# Antibody Fv variants against a bacterial deaminase-reductase domain protein

The target is a bacterial bifunctional deaminase-reductase C-terminal domain-containing protein from Bacteroidota, possibly just one domain of it: MRKLVAYIAISLDGKIADAEGGVGWLDTINHPKDEDYGYSAFIETIDTTVMGNATYQQVLGFDMPFPYKEQKNYVLTRNRNLKEDEYATFITSDHAKRLKEIKQEQGKDIWLIGGGEVNTLCLKASLLDEMIVHFMPFIVGKGIPIFSDAQLMQNLELTSSKVYSSGVMELRYKVNYR

The starting antibody Fv: VH: QVQLQESGPGLVKPSETLSLTCTVSGFPHYSLGNHWVRQAPGKGLEWLGVIILFGRTYYNTPFTSRLTISVDTSKNQFSLKLSSVTAADTAVYYCAREDDGKQIHWGQGTLVTVSS VL: EIVLTQSPDFQSVTPKEKVTITCRASQSVLRQLHWYQQKPDQSPKLLIKHASTLESGIPSRFSGSGSGTDFTLTINSLEAEDAATYYCQQSYDYSLTFGQGTKLEIK

Residues are numbered sequentially along each chain, and those of the binder are marked VH or VL. All structures and binding changes here are computed, and none is confirmed by measurement.

The site has two main parts. Target residues Val23 to Tyr39, which include a short helix, mostly face CDR-H1 and CDR-H2. The target stretch from Leu60 to Lys69, along with Glu86 and Tyr87, mostly faces VL and CDR-H3.

## VL Tyr92Gln and VL Tyr94Val

Q: In CDR-L3, VL Tyr92 lies against target Lys69 and Tyr87, and its backbone hydrogen-bonds to that lysine. VL Tyr94 rests on target Met64 and Pro65. If we make them glutamine and valine, do we lose predicted affinity?

A: Yes, predicted affinity falls steeply, and the starting design is kept. The mutant cannot be placed reliably on the target. Losing aromatic packing is a plausible cause, but the two substitutions cannot be judged separately.

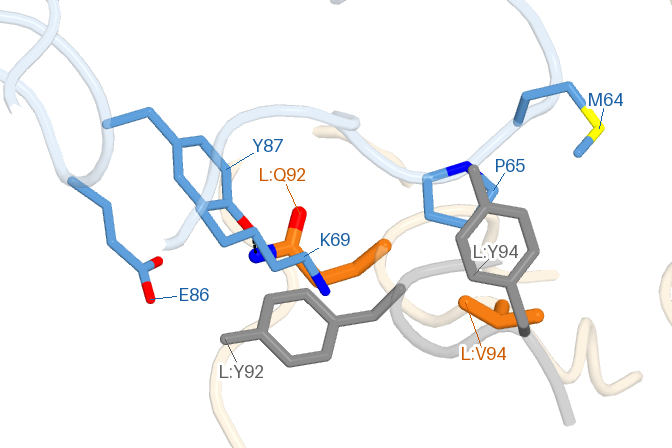
VL Tyr92Gln and Tyr94Val by target Met64, Pro65, Lys69 and Tyr87, with old side chains gray, new ones orange and target residues blue. Here and below, any dashes link polar atoms that lie close in one sampled model; a bond that most other predictions lack is treated as absent in the text.

## VH Lys102Leu

Q: VH Lys102, in CDR-H3, makes no lasting contact with the target. Does leucine here strengthen the binder's modelled hold?

A: No, predicted binding stays roughly where it was, and the substitution is not kept. The leucine meets target Gly61 and Phe62, and VL Lys49 gains a hydrogen bond to the backbone of that glycine. However, VH Leu32 loses touch with target Val23, which may offset these gains.

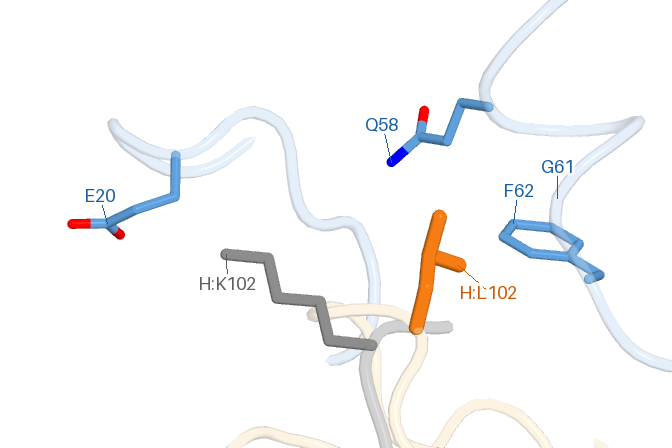
VH Lys102Leu with target Glu20, Gln58, Gly61 and Phe62.

## VH Glu98Leu and VL Gln32Arg

Q: VH Glu98, in CDR-H3, touches target Asp63 and hydrogen-bonds to its backbone despite their like charges. VL Gln32, in CDR-L1, hydrogen-bonds to target Tyr87 and the Met64 backbone. With leucine and arginine in their places, is the binder predicted to attach better?

A: No, it is predicted to attach far less well, so the starting design stays. No trustworthy complex emerges. Leucine cannot make side-chain hydrogen bonds, and arginine may be too long to reproduce those of glutamine, so either could be responsible.

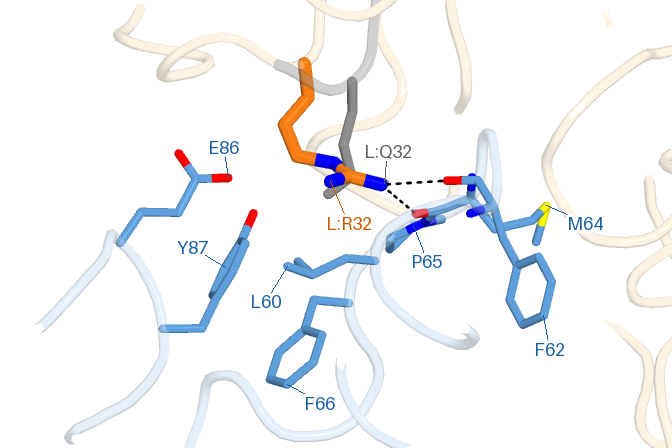
VL Gln32Arg with target Phe62, Met64, Pro65 and Tyr87.

## VH Gly101Arg and VH Lys102His

Q: Neither VH Gly101 nor VH Lys102 consistently reaches the target from CDR-H3. Does changing them to arginine and histidine cost us anything in predicted binding?

A: No, the mutant gains predicted binding and becomes the best design so far. VH Arg101 forms salt bridges with target Asp18 and Glu20. VH His102 lies against target Gln58, Gly61 and Phe62 and hydrogen-bonds to the glutamine's backbone. Elsewhere, hydrogen bonds appear to target Asp27, Gly61 and Asp63, while VL Tyr92 parts from target Tyr87.

Leucine at VH position 102 gives similar packing without benefit, which suggests that the new polar contacts matter. A positive charge should suit these two target acids, although neither substitution is tested alone.

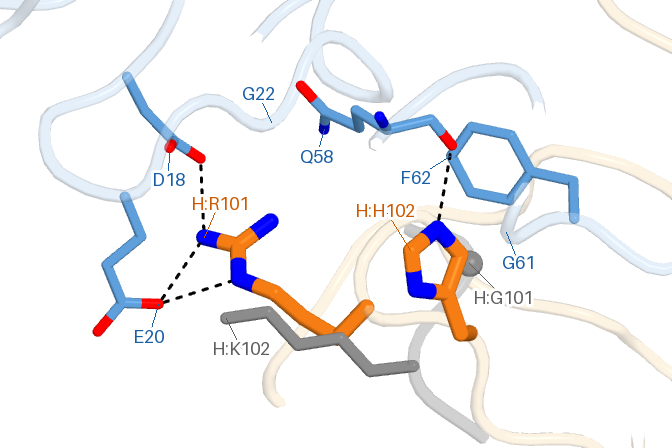
VH Gly101Arg and Lys102His with target Asp18, Glu20, Gln58, Gly61 and Phe62.

## VH Asp100Tyr and VL Ser91Tyr

Q: VH Asp100, in CDR-H3, sits near the like-charged target Asp18 and hydrogen-bonds to the backbone of target Val23 and Gly24. VL Ser91, in CDR-L3, hydrogen-bonds to target Asp63 and touches Met64. Is a mutant with tyrosine at both positions expected to bind worse?

A: Yes, it is predicted to bind far worse, and neither substitution is kept. Its position on the target is uncertain. Bulky rings may not fit where short polar side chains approach the target closely.

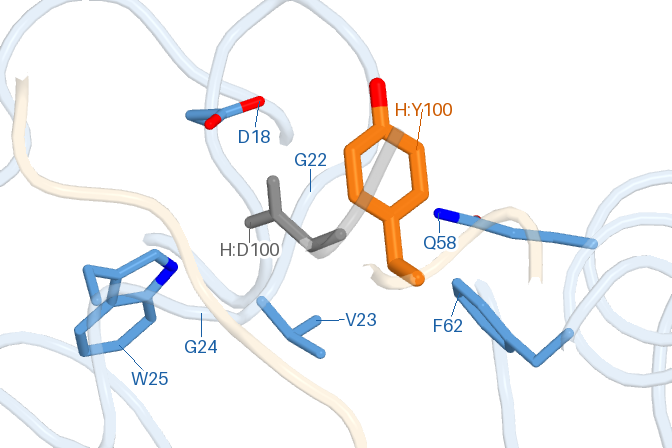
VH Asp100Tyr, overlaid on the earlier design's pose, with target Asp18, Gly22, Val23 and Gly24.

## VH Phe54Thr and VH Arg101Asn

Q: VH Phe54, in CDR-H2, nestles against target Leu26, His31 and Tyr37, while VH Arg101 pairs with target Asp18 and Glu20. Does replacing them with threonine and asparagine leave predicted binding unchanged?

A: No, predicted binding goes down sharply, and the mutant is dropped. It has no dependable bound structure. An aromatic ring and a complementary charge disappear together, and either loss could account for the fall.

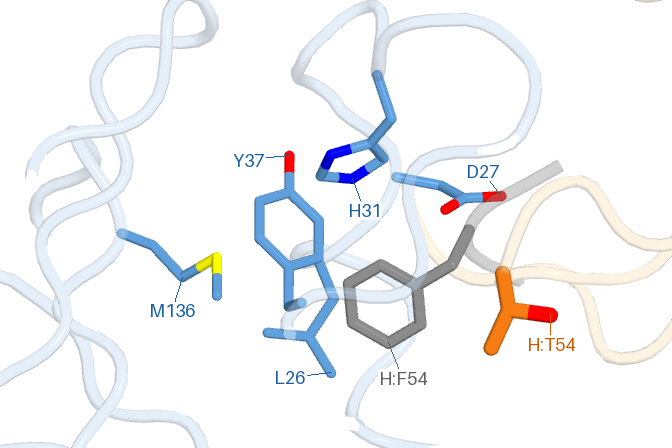
VH Phe54Thr, overlaid on the earlier design's pose, with target Leu26, His31, Tyr37 and Met136.

## VH Arg101Thr and VL Tyr94Pro

Q: VH Arg101 bridges target Asp18 and Glu20, and VL Tyr94 covers target Met64 and Pro65. If we make them threonine and proline, do we lose predicted affinity?

A: Yes, predicted affinity falls a long way, so both residues stay. The new contacts cannot be established. Threonine cannot form the salt bridges, while proline removes an aromatic ring and may reshape CDR-L3. The share due to each is unknown.

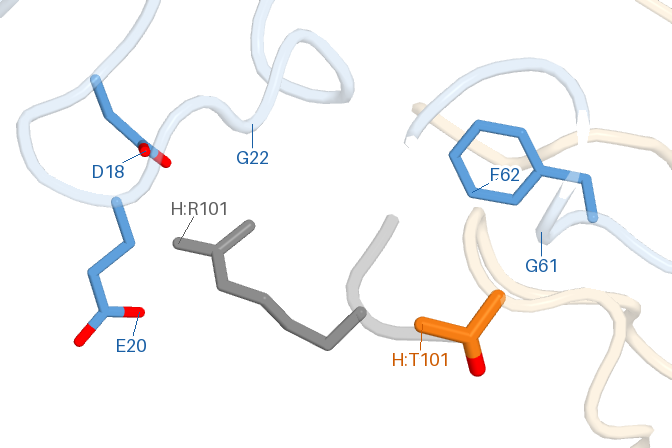
VH Arg101Thr, overlaid on the earlier design's pose, with target Asp18, Glu20 and Gly22.

## VH Phe54Ser

Q: VH Phe54 contacts target Leu26, His31 and Tyr37, and its backbone hydrogen-bonds to target Asp27. Does serine here strengthen the binder's modelled hold?

A: No, predicted binding gets much weaker, and phenylalanine stays. The mutant finds no convincing position on the target. This single substitution isolates VH position 54, and the likely explanation, which also fits the threonine mutant, is that a small polar side chain cannot fill this largely hydrophobic and aromatic patch.

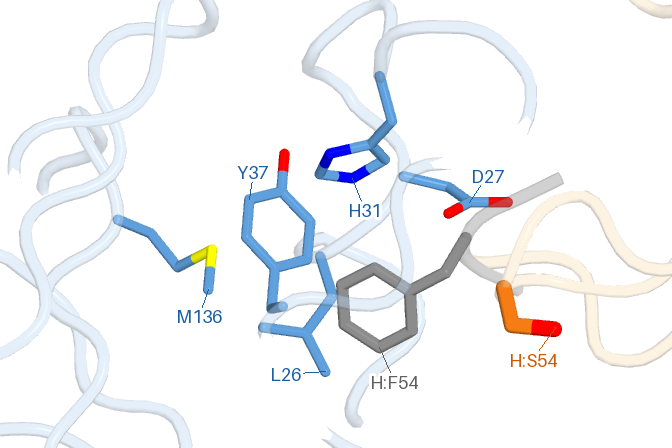
VH Phe54Ser, overlaid on the earlier design's pose, with target Leu26, Asp27, His31 and Tyr37.

## VH Gly55Arg

Q: VH Gly55, in CDR-H2, has no regular contact with the target. With arginine in its place, is the binder predicted to attach better than before?

A: Yes, it is predicted to attach better, and this becomes the best design so far. VH Arg55 forms a salt bridge with target Asp27 and hydrogen-bonds to the backbone of target Asp27 and Ile29. Its long, positive side chain suits both an acid and backbone carbonyls, which apparently outweighs a lost hydrogen bond between VH Thr73 and target Asn30.

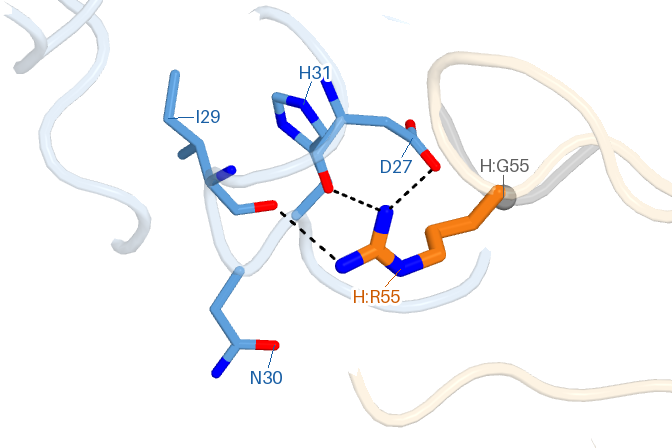
VH Gly55Arg with target Asp27, Ile29, Asn30 and His31.

## VH Leu53His and VL His34Asn

Q: VH Leu53, in CDR-H2, leans on target Asp27, and VL His34, in CDR-L1, on target Asp63. Does changing them to histidine and asparagine cost us anything in predicted binding?

A: Yes, much predicted binding is lost, and the pair is dropped. VH His53 makes no stable contact, and VL Asn34 only grazes target Asp63. VH Leu32 and VH Asp100 lose contacts with target Val23, and the hydrogen bond from VH His102 shifts from target Gln58 to Gly61. Poorer packing at either substituted position may unsettle the wider interface.

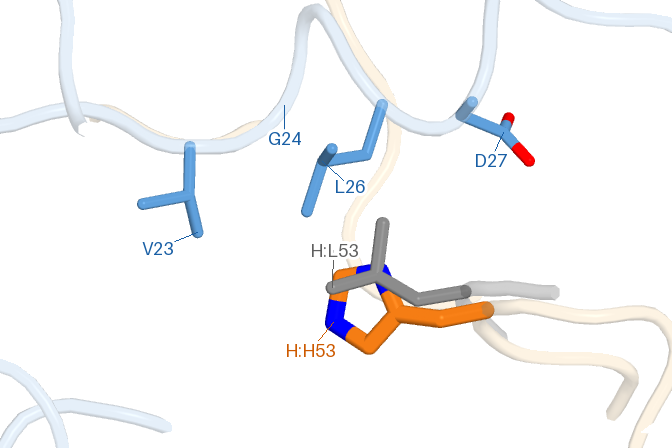
VH Leu53His with target Val23, Gly24, Leu26 and Asp27.

## VL Lys49Tyr and VL Tyr92Met

Q: The framework residue VL Lys49 just brushes target Gly61. VL Tyr92 lies along target Lys69 and hydrogen-bonds to it through its own backbone. Is the mutant with tyrosine and methionine, respectively, expected to bind worse?

A: Yes, it is predicted to bind far worse and is set aside. Its binding arrangement is too uncertain for contacts to explain this. Both mutants that replace VL Tyr92 fare badly, which hints that the ring matters, but each carries a second substitution.

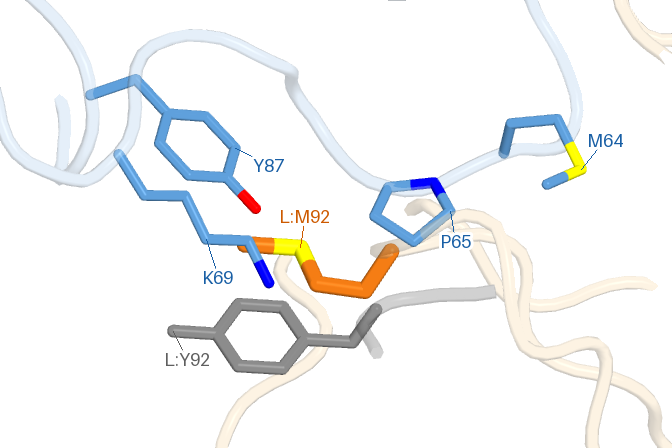
VL Tyr92Met, overlaid on the earlier design's pose, with target Met64, Pro65, Lys69 and Tyr87.

## VH Leu32Val

Q: VH Leu32, in CDR-H1, touches target Val23 and Phe62. Does shortening it to valine leave predicted binding unchanged?

A: No, predicted binding goes up, making this the best design so far. Valine keeps the contact with target Phe62 and exchanges target Val23 for Met64. The shorter, beta-branched side chain may fit more comfortably against this hydrophobic pair.

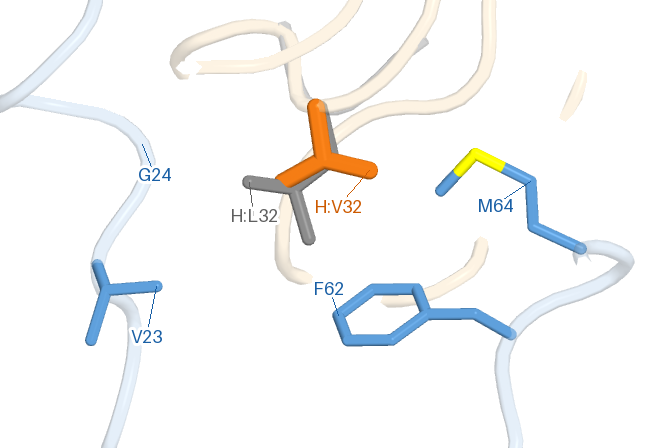
VH Leu32Val with target Val23, Gly24, Phe62 and Met64.

## VH Ser31Arg

Q: VH Ser31, in CDR-H1, makes only glancing contact with target Gly24 and Asp27. If we make it arginine, do we lose predicted affinity?

A: Yes, predicted affinity falls, and serine stays. The arginine forms a salt bridge with target Asp27, but VH Leu53 loses contact with target Leu26, and VH Thr73 with target Asp27. Since VH Arg55 already pairs with this acid, a second arginine may add more crowding than attraction.

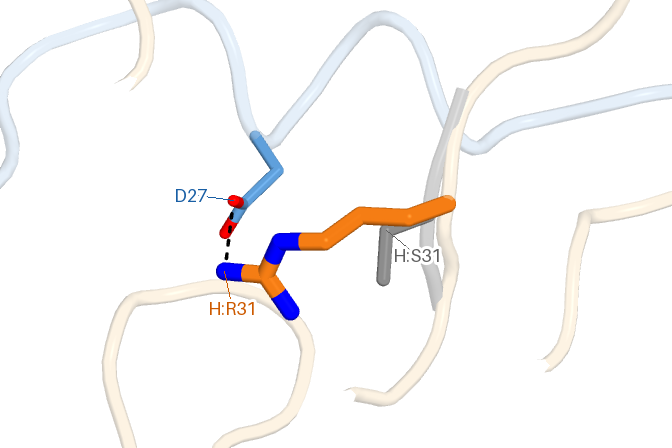
VH Ser31Arg with target Asp27.

## VH Leu53Tyr

Q: In the best design so far, VH Leu53 rests against target Leu26 and Asp27. Does tyrosine here strengthen the binder's modelled hold?

A: No, predicted binding gets weaker, and leucine stays. Tyrosine still touches target Asp27 but loses Leu26. Together with the histidine mutant, this suggests that a flat ring fits this face of the helix less well than a branched aliphatic side chain.

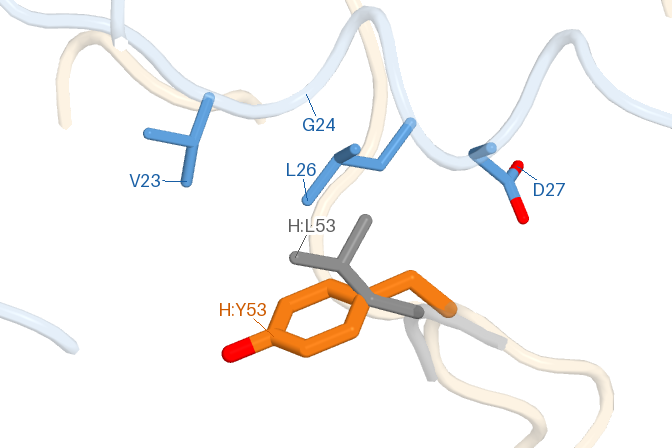
VH Leu53Tyr with target Val23, Gly24, Leu26 and Asp27.

## VH Leu32Val, Gly55Arg, Gly101Arg and Lys102His together

The best design overall carries these four substitutions and is predicted to bind far better than the start: VH: QVQLQESGPGLVKPSETLSLTCTVSGFPHYSVGNHWVRQAPGKGLEWLGVIILFRRTYYNTPFTSRLTISVDTSKNQFSLKLSSVTAADTAVYYCAREDDRHQIHWGQGTLVTVSS VL: EIVLTQSPDFQSVTPKEKVTITCRASQSVLRQLHWYQQKPDQSPKLLIKHASTLESGIPSRFSGSGSGTDFTLTINSLEAEDAATYYCQQSYDYSLTFGQGTKLEIK

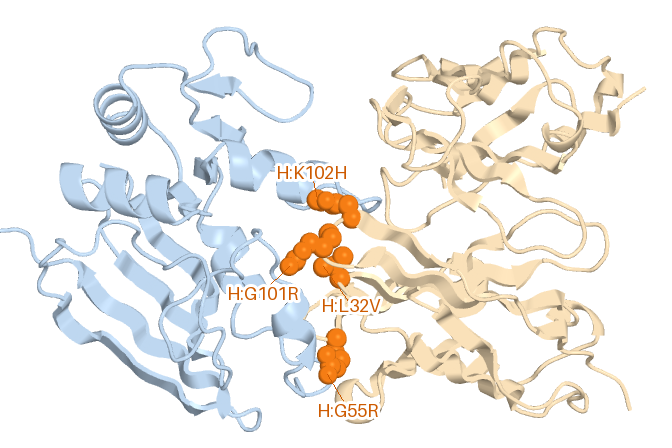
The whole final complex, with the target pale blue, the binder pale orange and side chains that differ from the start as orange spheres.

## What this target wants from a binder

The predictions favor well-placed positive charges: VH Arg55 opposite target Asp27, and VH Arg101 opposite target Asp18 and Glu20. The support for VH Arg101 is shared with VH His102, which combines packing with a hydrogen bond to the target backbone.

They also favor hydrophobic side chains matched to each patch: aromatic VH Phe54 against target Leu26, His31 and Tyr37, aliphatic VH Leu53 against the helix, and compact VH Val32 against target Phe62 and Met64. On the weaker evidence of paired substitutions, they favor keeping VL Tyr92 and Tyr94, a small VL Ser91, and the hydrogen-bonding VH Glu98, VH Asp100 and VL Gln32.

The predictions argue against a small polar residue at VH position 54, a ring at VH position 53, and a second arginine reaching target Asp27 from VH position 31. Bulky replacements for the short polar residues that sit close to the target are probably best avoided too.